Antibody Fv variants against a bacterial HEAT repeat domain-containing protein

The target is a HEAT repeat domain-containing protein from bacteria: MKEKDMQSVEEILGKLETADNTTKNRIENILVDKGKSVVPELVHQLQVVRGVKRGVVAMTLIRIGEASVEYLKKAANNNKDFEWVAKYLISEIKGVAA

The starting Fv, with each chain numbered sequentially: VH: QITLKESGPTLVKPTQTLTLTCTFSGFPHPAAMAQLSWIRQPPGKALEWLASIMSDGSKWYNPSLKSRLTVTKDTSKNQVVLTMTNMDPVDTATYYCARGRHFAFDYWGQGTLVTVSS VL: DIQMTQSPSSLSTSVGDRVTITCRASQDNSRGVAWYQQKPGKAPKLLIYDHDALQSGVASRFSGSGSGTDFTFTISSLQPEDVATYFCQQYSDRTITFGQGTKLEIK

Computed backbone of the complex, before any changes:
């Protein structure tokens, strides 16, 4: 019941297939406003999506900020193919925050 | 304002090891560097990525050159150092350091031309 | 390794003309494509990142578009100061690759 109020991250990202820049920015803002609660799914999605979805997920994780870092570290440890991307994003987050 | 400056020898003989230093300044704090990369450009040719180093010391190398490259950093000196072994005349290029952000490079040094010849 | 193939290799056109340069990635480039301007003797200057985002301080006549493997860079109205070589760049999971460049000249 409580989870029906949340569109899945995957469903929200699906709207990007035909999105203009205004819609893209709105979707980023929606996900950023959800904050830490969507970070685990965003980190999962970053590992599997392509195209504009991947860019939106990466930017959203950076904008959420420090809350993303522990999940990015976990993903880097568990998936060596993702390690570079995860560490890139952590470095960018730390550079903005400090 | 953010600046990057490459320094090192301008003439290297074949088989020698090249060592280049990138000195960076103007960042509000050391972590703001985030990522620094070495990129070279042979005269009249495309840019070629060599190596990247993150603020935490994590490193990545161009696979075709990995056995010849080492990148390190000294945060206390605001420096990143590239070492490239067994230089050859085909390695003659302008070597740049550049700051990575948004999966692109938004700040570049002026570059330093390294000529490899006898 | 992802190859970036740029076309055309050179282009000569008039002030005020619309310029279009394309890059094709050998694989789906989902991390973003960047576009650079390079003038002789100078380092590259970032114009566009994330395939369509304009870098701060860059004139609005420059734009980018595309998705998947096909990306386009446009100058809406060519100015004399736009004479330069233009490069695309992609950032993949493991590598960074640049296009061969397009030399732009004014007739």
């Amino acid at each position: 019941m409580k989870e029906k109020d949340m569109q899945s991250v995957e469903e929200i990202l699906g709207k990007l297939e035909t999105a203009d820049n205004t819609t893209k920015n709105r979707i980023e803002n929606i996900l950023v406003d959800k904050g830490k609660s969507v970070v685990p799914e965003l980190v999962h999605q970053l590992q599997v999506v392509r195209g504009v979805k991947r860019g939106v997920v990466a930017m959203t994780l950076i904008r959420i900020g420090e809350a993303s870092v522990e999940y990015l570290k976990k993903a880097a440890n568990n998936n060596k193919d993702f390690e570079w991307v995860a560490k890139y994003l952590i470095s960018e987050i730390k550079g903005v925050a400090a | 304002q953010i600046t990057l400056k490459e320094s090192g020898p301008t003439l290297v003989k074949p088989t020698q090891t090249l060592t280049l230093t990138c000195t960076f300044s103007g960042f509000p704090h050391p972590a703001a560097m985030a990522q620094l990369s070495w990129i070279r450009q042979p005269p009249g040719k495309a840019l070629e990525w060599l190596a990247s180093i993150m603020s935490d010391g994590s490193k990545w190398y161009n696979p075709s050159l990995k056995s010849r490259l080492t990148v390190t950093k000294d945060t206390s000196k605001n420096q990143v150092v590239l070492t490239m072994t067994n230089m050859d005349p085909v390695d003659t290029a302008t070597y740049y350091c550049a700051r990575g952000r948004h999966f692109a490079f938004d700040y570049w040094g002026q570059g330093t031309l390294v000529t490899v010849s006898s | 390794d992802i190859q970036m193939t740029q076309s055309p290799s050179s282009l000569s056109t008039s002030v005020g003309d619309r310029v279009t340069i394309t890059c094709r990635a050998s694989q789906d480039n989902s991390r973003g494509v960047a576009w650079y301007q390079q003038k002789p003797g100078k380092a590259p200057k970032l114009l566009i990142y994330d395939h369509d985002a304009l870098q701060s301080g860059v004139a609005s006549r420059f734009s980018g578009s595309g998705s998947g493997t096909d990306f386009t860079f446009t100058i809406s109205s060519l100015q004399p100061e736009d004479v330069a070589t233009y490069f695309c760049q992609q950032y993949s999971d493991r590598t960074i690759t640049f296009g061969q460049g397009t030399k732009l000249e004014i007739k």

All structures and binding outcomes here come from computation, not measurement.

1. Q: What would you expect light-chain D28Q to do to binding? A: It is predicted to weaken it greatly, so the starting design remains the incumbent. In CDR-L1, D28 only grazes target R50 and G51, and the variant cannot be placed reliably on the target. The lost charge or added length may matter, but such faint contacts do not explain so large a drop.

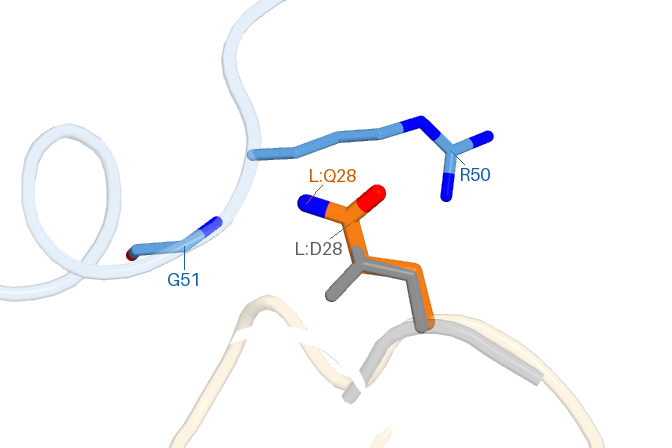
Light-chain D28Q laid onto the earlier pose near target R50 and G51, with the old side chain gray, the new one orange and target residues blue. Only one of the repeated predictions is pictured each time, with dashes for its possible hydrogen bonds; the description keeps to bonds found in a majority of the models.

2. Q: Is it true that heavy-chain A31S/D56E with light-chain D28N is predicted to bind more poorly than the incumbent? A: No, predicted binding is comparable, and the incumbent stays. All three positions remain marginal: heavy-chain S31 brushes target S91, K94 and G95, heavy-chain E56 target K87 and S91, and light-chain N28 target R50 and G51. Since neutral asparagine is tolerated here, charge loss alone seems unlikely to explain round 1.

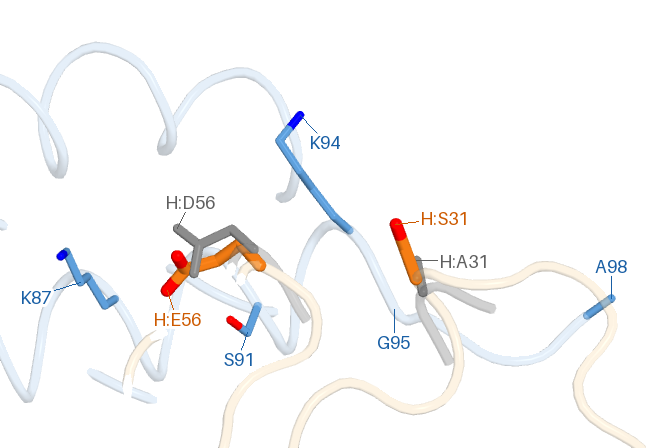
Heavy-chain A31S/D56E with target K87, S91, K94 and G95.

3. Q: Does heavy-chain M54F gain or lose predicted affinity? A: It loses affinity in the model and is dropped. M54 in CDR-H2 rests against target W84 and Y88, whereas the variant has no dependable pose. A rigid ring may not fit where flexible methionine does.

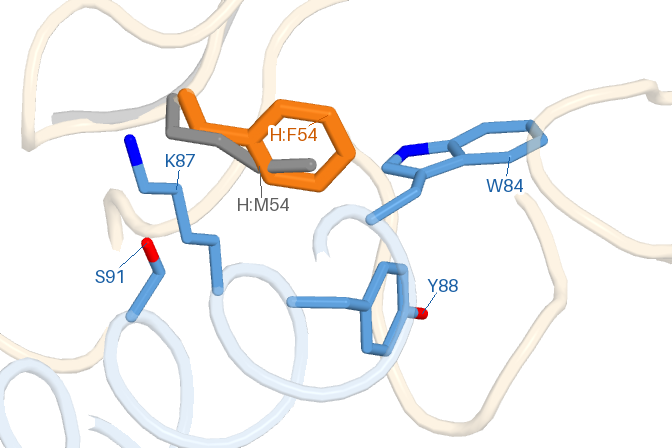
Heavy-chain M54F laid onto the earlier pose, with target W84, K87, Y88 and S91.

4. Q: Would heavy-chain A104F be expected to outcompete the incumbent? A: No, it is predicted to lose by a wide margin and is discarded. A104 in CDR-H3 just reaches target Y88, and no convincing complex emerges with phenylalanine. Its bulk may disturb the loop that holds heavy-chain H102 and F103 against the target.

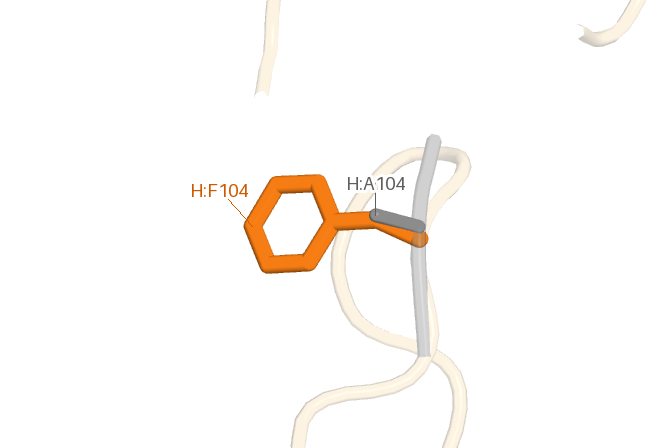
Heavy-chain A104F laid onto the earlier pose, with no target residue close enough to draw.

5. Q: Would light-chain R31L be a step backward? A: No, it is a large predicted step forward and becomes the incumbent. R31 in CDR-L1 lies against target R54 and V85, putting two positive charges together. Leucine keeps both contacts without the repulsion, which probably accounts for the gain. Nearby, light-chain D28 gains a salt bridge to target R50 and a backbone hydrogen bond with G51, although light-chain D50 now sits near the like-charged target E28.

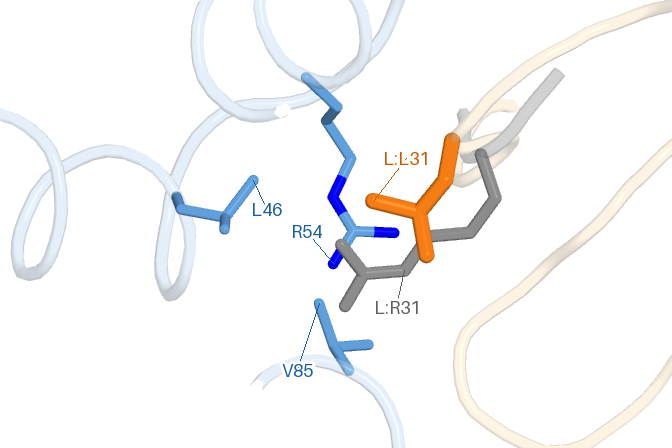
Light-chain R31L with target L46, R54 and V85.

6. Q: Does heavy-chain A34R strengthen predicted binding? A: Yes, modelled binding is stronger, and the change is kept. A34 in CDR-H1 scarcely reaches target S91 and E92. Arginine lies along target E92 and G95, forming a salt bridge with the former and a hydrogen bond to the backbone of the latter. Its length and positive charge appear to suit this acidic spot.

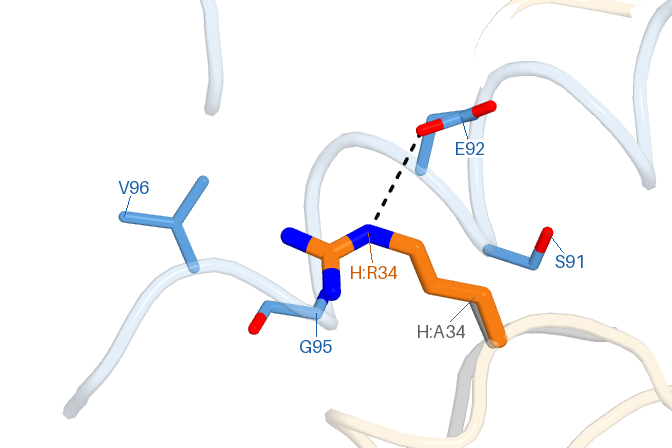
Heavy-chain A34R with target S91, E92, G95 and V96.

7. Q: What, if anything, would you expect light-chain R94Y to do to binding? A: Probably nothing, by the prediction, so it is not adopted. This CDR-L3 position exchanges a salt bridge with target D81 for packing against target W84, and the two may be of similar worth.

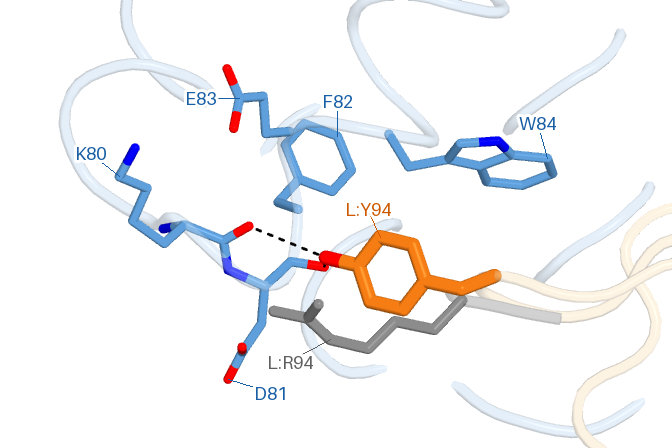
Light-chain R94Y with target K80, D81, E83 and W84.

8. Q: A colleague expects heavy-chain M54L/W60A with light-chain H51I to bind more poorly than the incumbent. Is that so? A: No, it is predicted to bind more strongly, and all three changes carry forward. Heavy-chain L54 keeps methionine's contacts with target W84, K87 and Y88 but not S91, and the much smaller A60 still meets target W84. In CDR-L2, light-chain I51 eases off target K24, while its neighbors D50 and D52 gain hydrogen bonds to target K24 and N25, respectively. Light-chain R94 loses its salt bridge. Smaller side chains may let the Fv settle differently, but no single change can be credited.

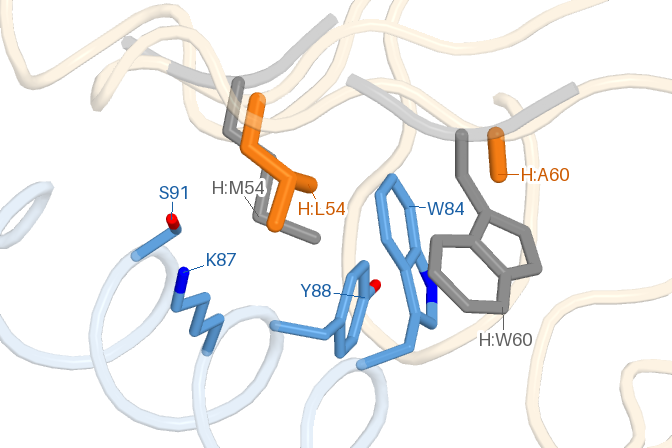
Heavy-chain M54L/W60A with target W84, K87, Y88 and S91.

9. Q: Does heavy-chain A31T/R101H with light-chain I51M lose or gain predicted affinity? A: Neither, and the incumbent stands. Heavy-chain T31 adds a hydrogen bond to the target K94 backbone, H101 stays as peripheral as the arginine it replaces, and light-chain M51 leans on target K24. Heavy-chain R34 and H102 lose hydrogen bonds to target G95 and Y88, so gains and losses may cancel.

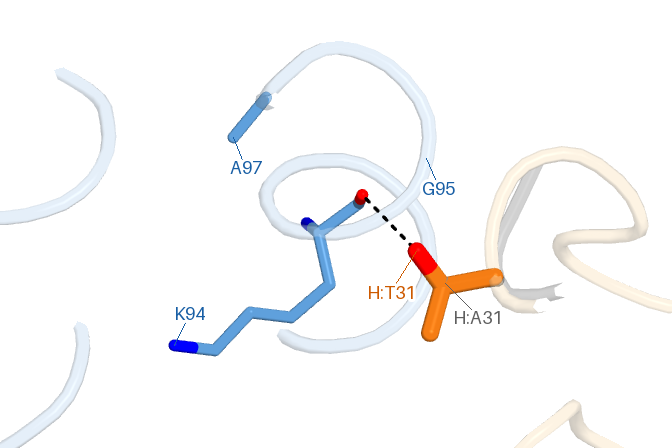
Heavy-chain A31T with target K94, G95 and A97.

10. Q: Would light-chain D52E be expected to outcompete the incumbent? A: Plausibly not; they look evenly matched in the model, and D52 stays. Either acid in this CDR-L2 position contacts target N21, pairs with K24 and hydrogen-bonds to N25, suggesting that the extra length matters little.

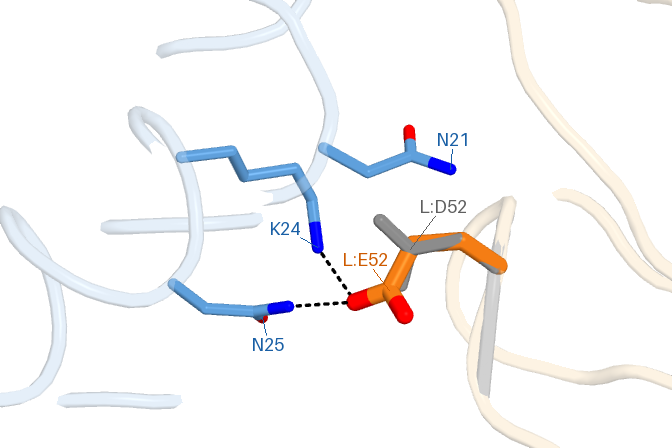
Light-chain D52E with target N21, K24 and N25.

11. Q: Would light-chain Q27S set this binder back? A: No, the prediction is more like standing still, and the change is left out. Q27 in CDR-L1 only skims target R50 and serine makes no lasting contact, so there seems little to lose.

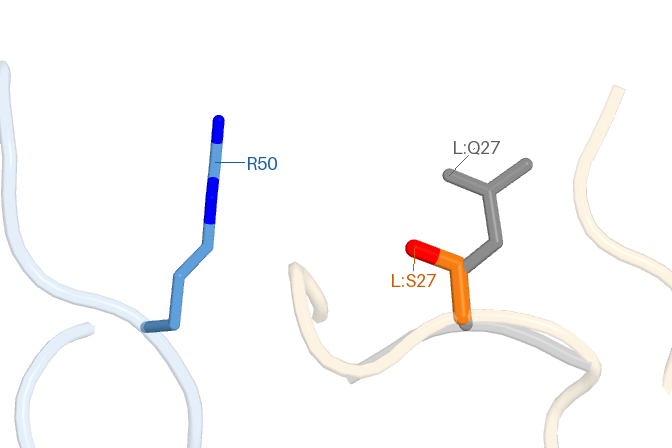
Light-chain Q27S with target R50.

12. Q: Does heavy-chain S58T strengthen modelled binding? A: No, it stays about the same, and serine is retained. S58 in CDR-H2 touches target W84 and hydrogen-bonds to K87. Threonine packs against both without that bond, its added methyl perhaps compensating.

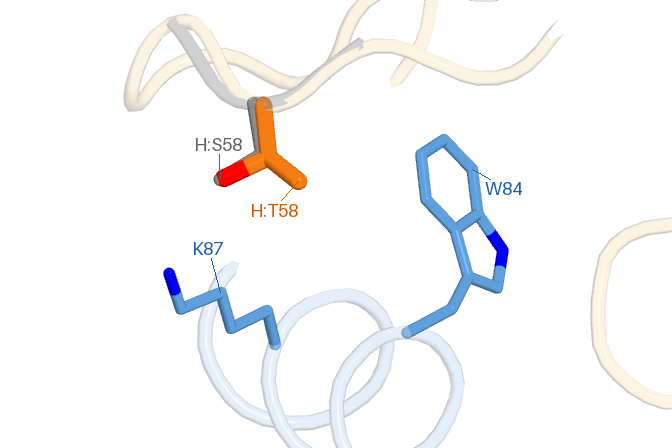
Heavy-chain S58T with target W84 and K87.

13. Q: What would you expect heavy-chain S58L to do to binding strength? A: No real difference is predicted, so the incumbent holds. Leucine cannot make serine's hydrogen bond but spreads across target E83, W84 and K87. As with threonine, the bond appears replaceable by packing.

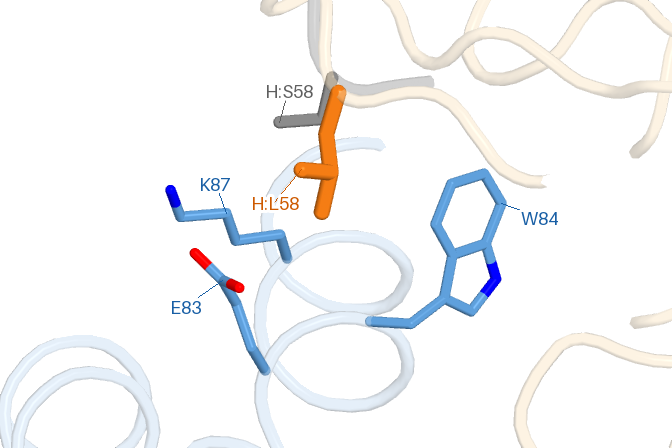
Heavy-chain S58L with target E83, W84 and K87.

14. Q: Is it true that heavy-chain A31R/S55G with light-chain S30Y is predicted to bind less well? A: No, computed binding is comparable, and none of the three is kept. Heavy-chain R31 retains contact with target K94 but brings a like charge, while heavy-chain G55, like serine, hardly meets target S91. Light-chain Y30 turns glancing contacts into packing against target G51 and a hydrogen bond to the V52 backbone, possibly offsetting the repulsion.

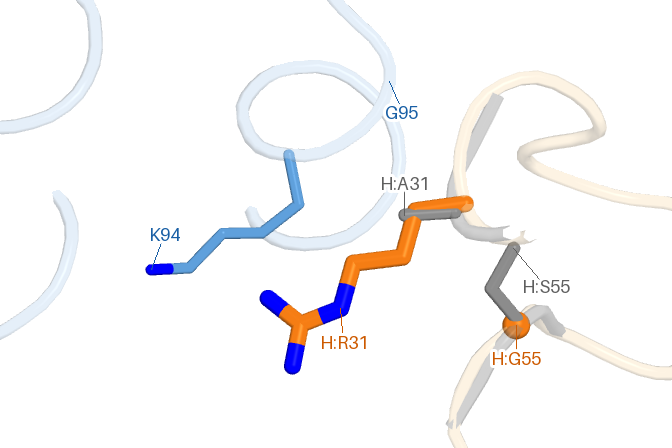
Heavy-chain A31R/S55G with target K94 and G95.

15. Q: Does heavy-chain R34S with light-chain L31I/Y91N gain or lose predicted affinity? A: It loses affinity in the model and is set aside. Heavy-chain S34 gives up the salt bridge to target E92 and the hydrogen bond to G95. In CDR-L3, light-chain N91 loses tyrosine's hydrogen bond to target W84 and its packing against Y88. Light-chain I31 still meets target R54 and V85, although light-chain D28 loses its salt bridge. Round 6 makes the missing arginine a likely contributor, but the effects are not separated here.

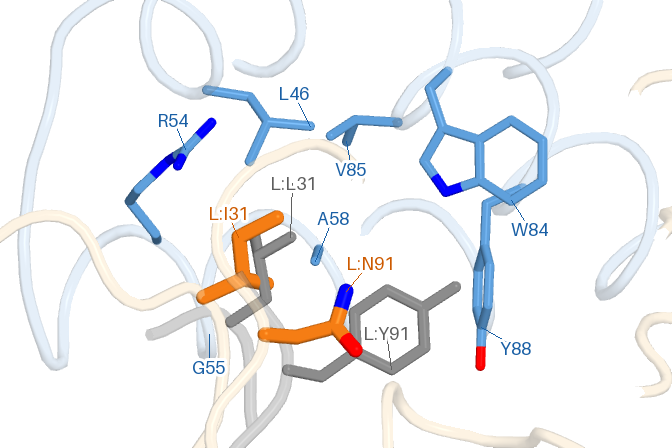
Light-chain L31I/Y91N with target R54, W84, V85 and Y88.

16. Q: Would heavy-chain Q35L be expected to outcompete the incumbent? A: Plausibly not; the two are predicted to be level, and Q35 remains. Leucine in this CDR-H1 position keeps the contact with target Y88 and adds W84, but light-chain Y91 comes away from target Y88, perhaps making it an even trade.

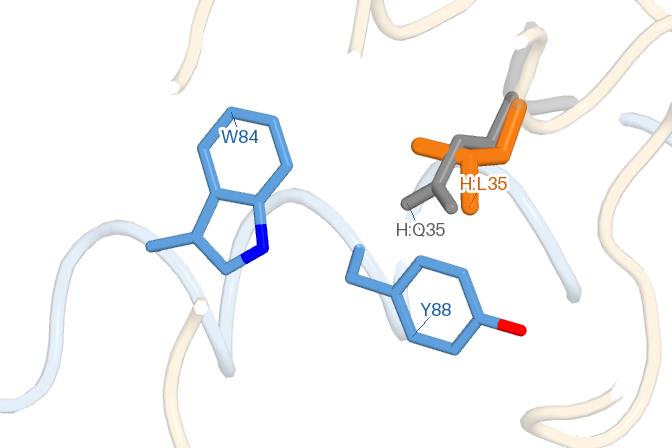
Heavy-chain Q35L with target W84 and Y88.

17. Q: Would heavy-chain D56Y be a step backward? A: No, predicted binding stands still, and the incumbent is unchanged. D56 in CDR-H2 only brushes target K87, whereas tyrosine reaches target K94. That gain may be balanced by heavy-chain S58 losing its hydrogen bond to target K87 and heavy-chain F103 its contact with target M59.

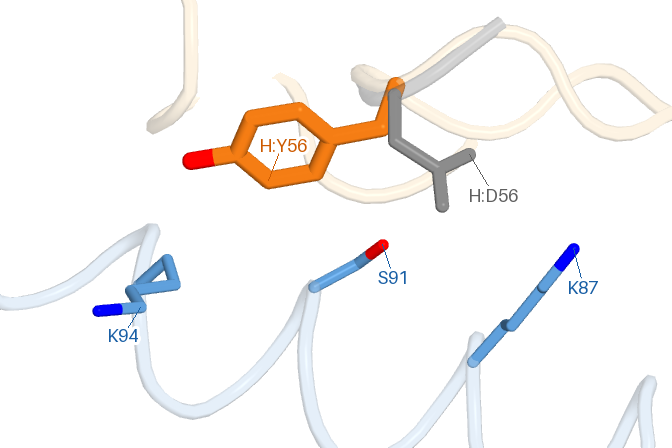
Heavy-chain D56Y with target K87, S91 and K94.

The best design overall is the round 8 variant, carrying heavy-chain A34R/M54L/W60A and light-chain R31L/H51I. It has a confidently modelled interface and is predicted to bind far better than the start.

Its sequence: VH: QITLKESGPTLVKPTQTLTLTCTFSGFPHPAAMRQLSWIRQPPGKALEWLASILSDGSKAYNPSLKSRLTVTKDTSKNQVVLTMTNMDPVDTATYYCARGRHFAFDYWGQGTLVTVSS VL: DIQMTQSPSSLSTSVGDRVTITCRASQDNSLGVAWYQQKPGKAPKLLIYDIDALQSGVASRFSGSGSGTDFTFTISSLQPEDVATYFCQQYSDRTITFGQGTKLEIK

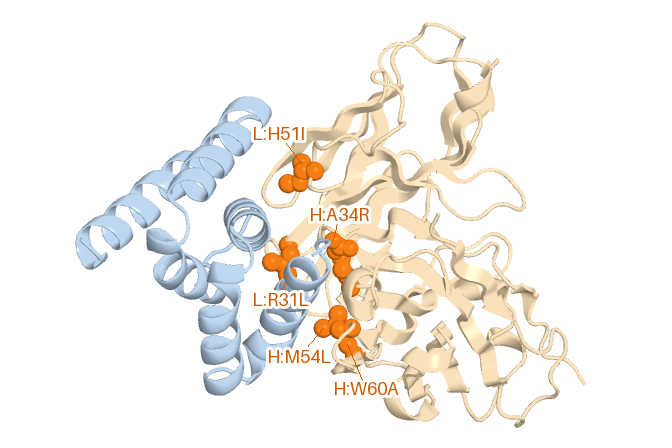
The whole final complex, with the target pale blue, the binder pale orange and side chains that differ from the start as orange spheres.

The predictions favor a binder that covers the target's hydrophobic patch and matches the charges around it. Heavy-chain F103 supplies an aromatic ring against target A58, M59, Y88 and L89, while aliphatic heavy-chain L54 and aromatic light-chain Y91 engage target W84 and Y88. The clearest preferences are an uncharged, aliphatic side chain at light-chain 31, beside target R54 and V85, and a long, positive one at heavy-chain 34, facing target E92. Light-chain acids complete the interface: D28 pairs with target R50, D93 with target R54, and D50 and D52 with target K24.

Heavy-chain 35, 56 and 58 and light-chain 27, 52 and 94 accept the changes tried without predicted benefit. The predictions argue against arginine at light-chain 31, phenylalanine at heavy-chain 54 or 104, glutamine at light-chain 28, and the combination that shortens heavy-chain R34 and light-chain Y91.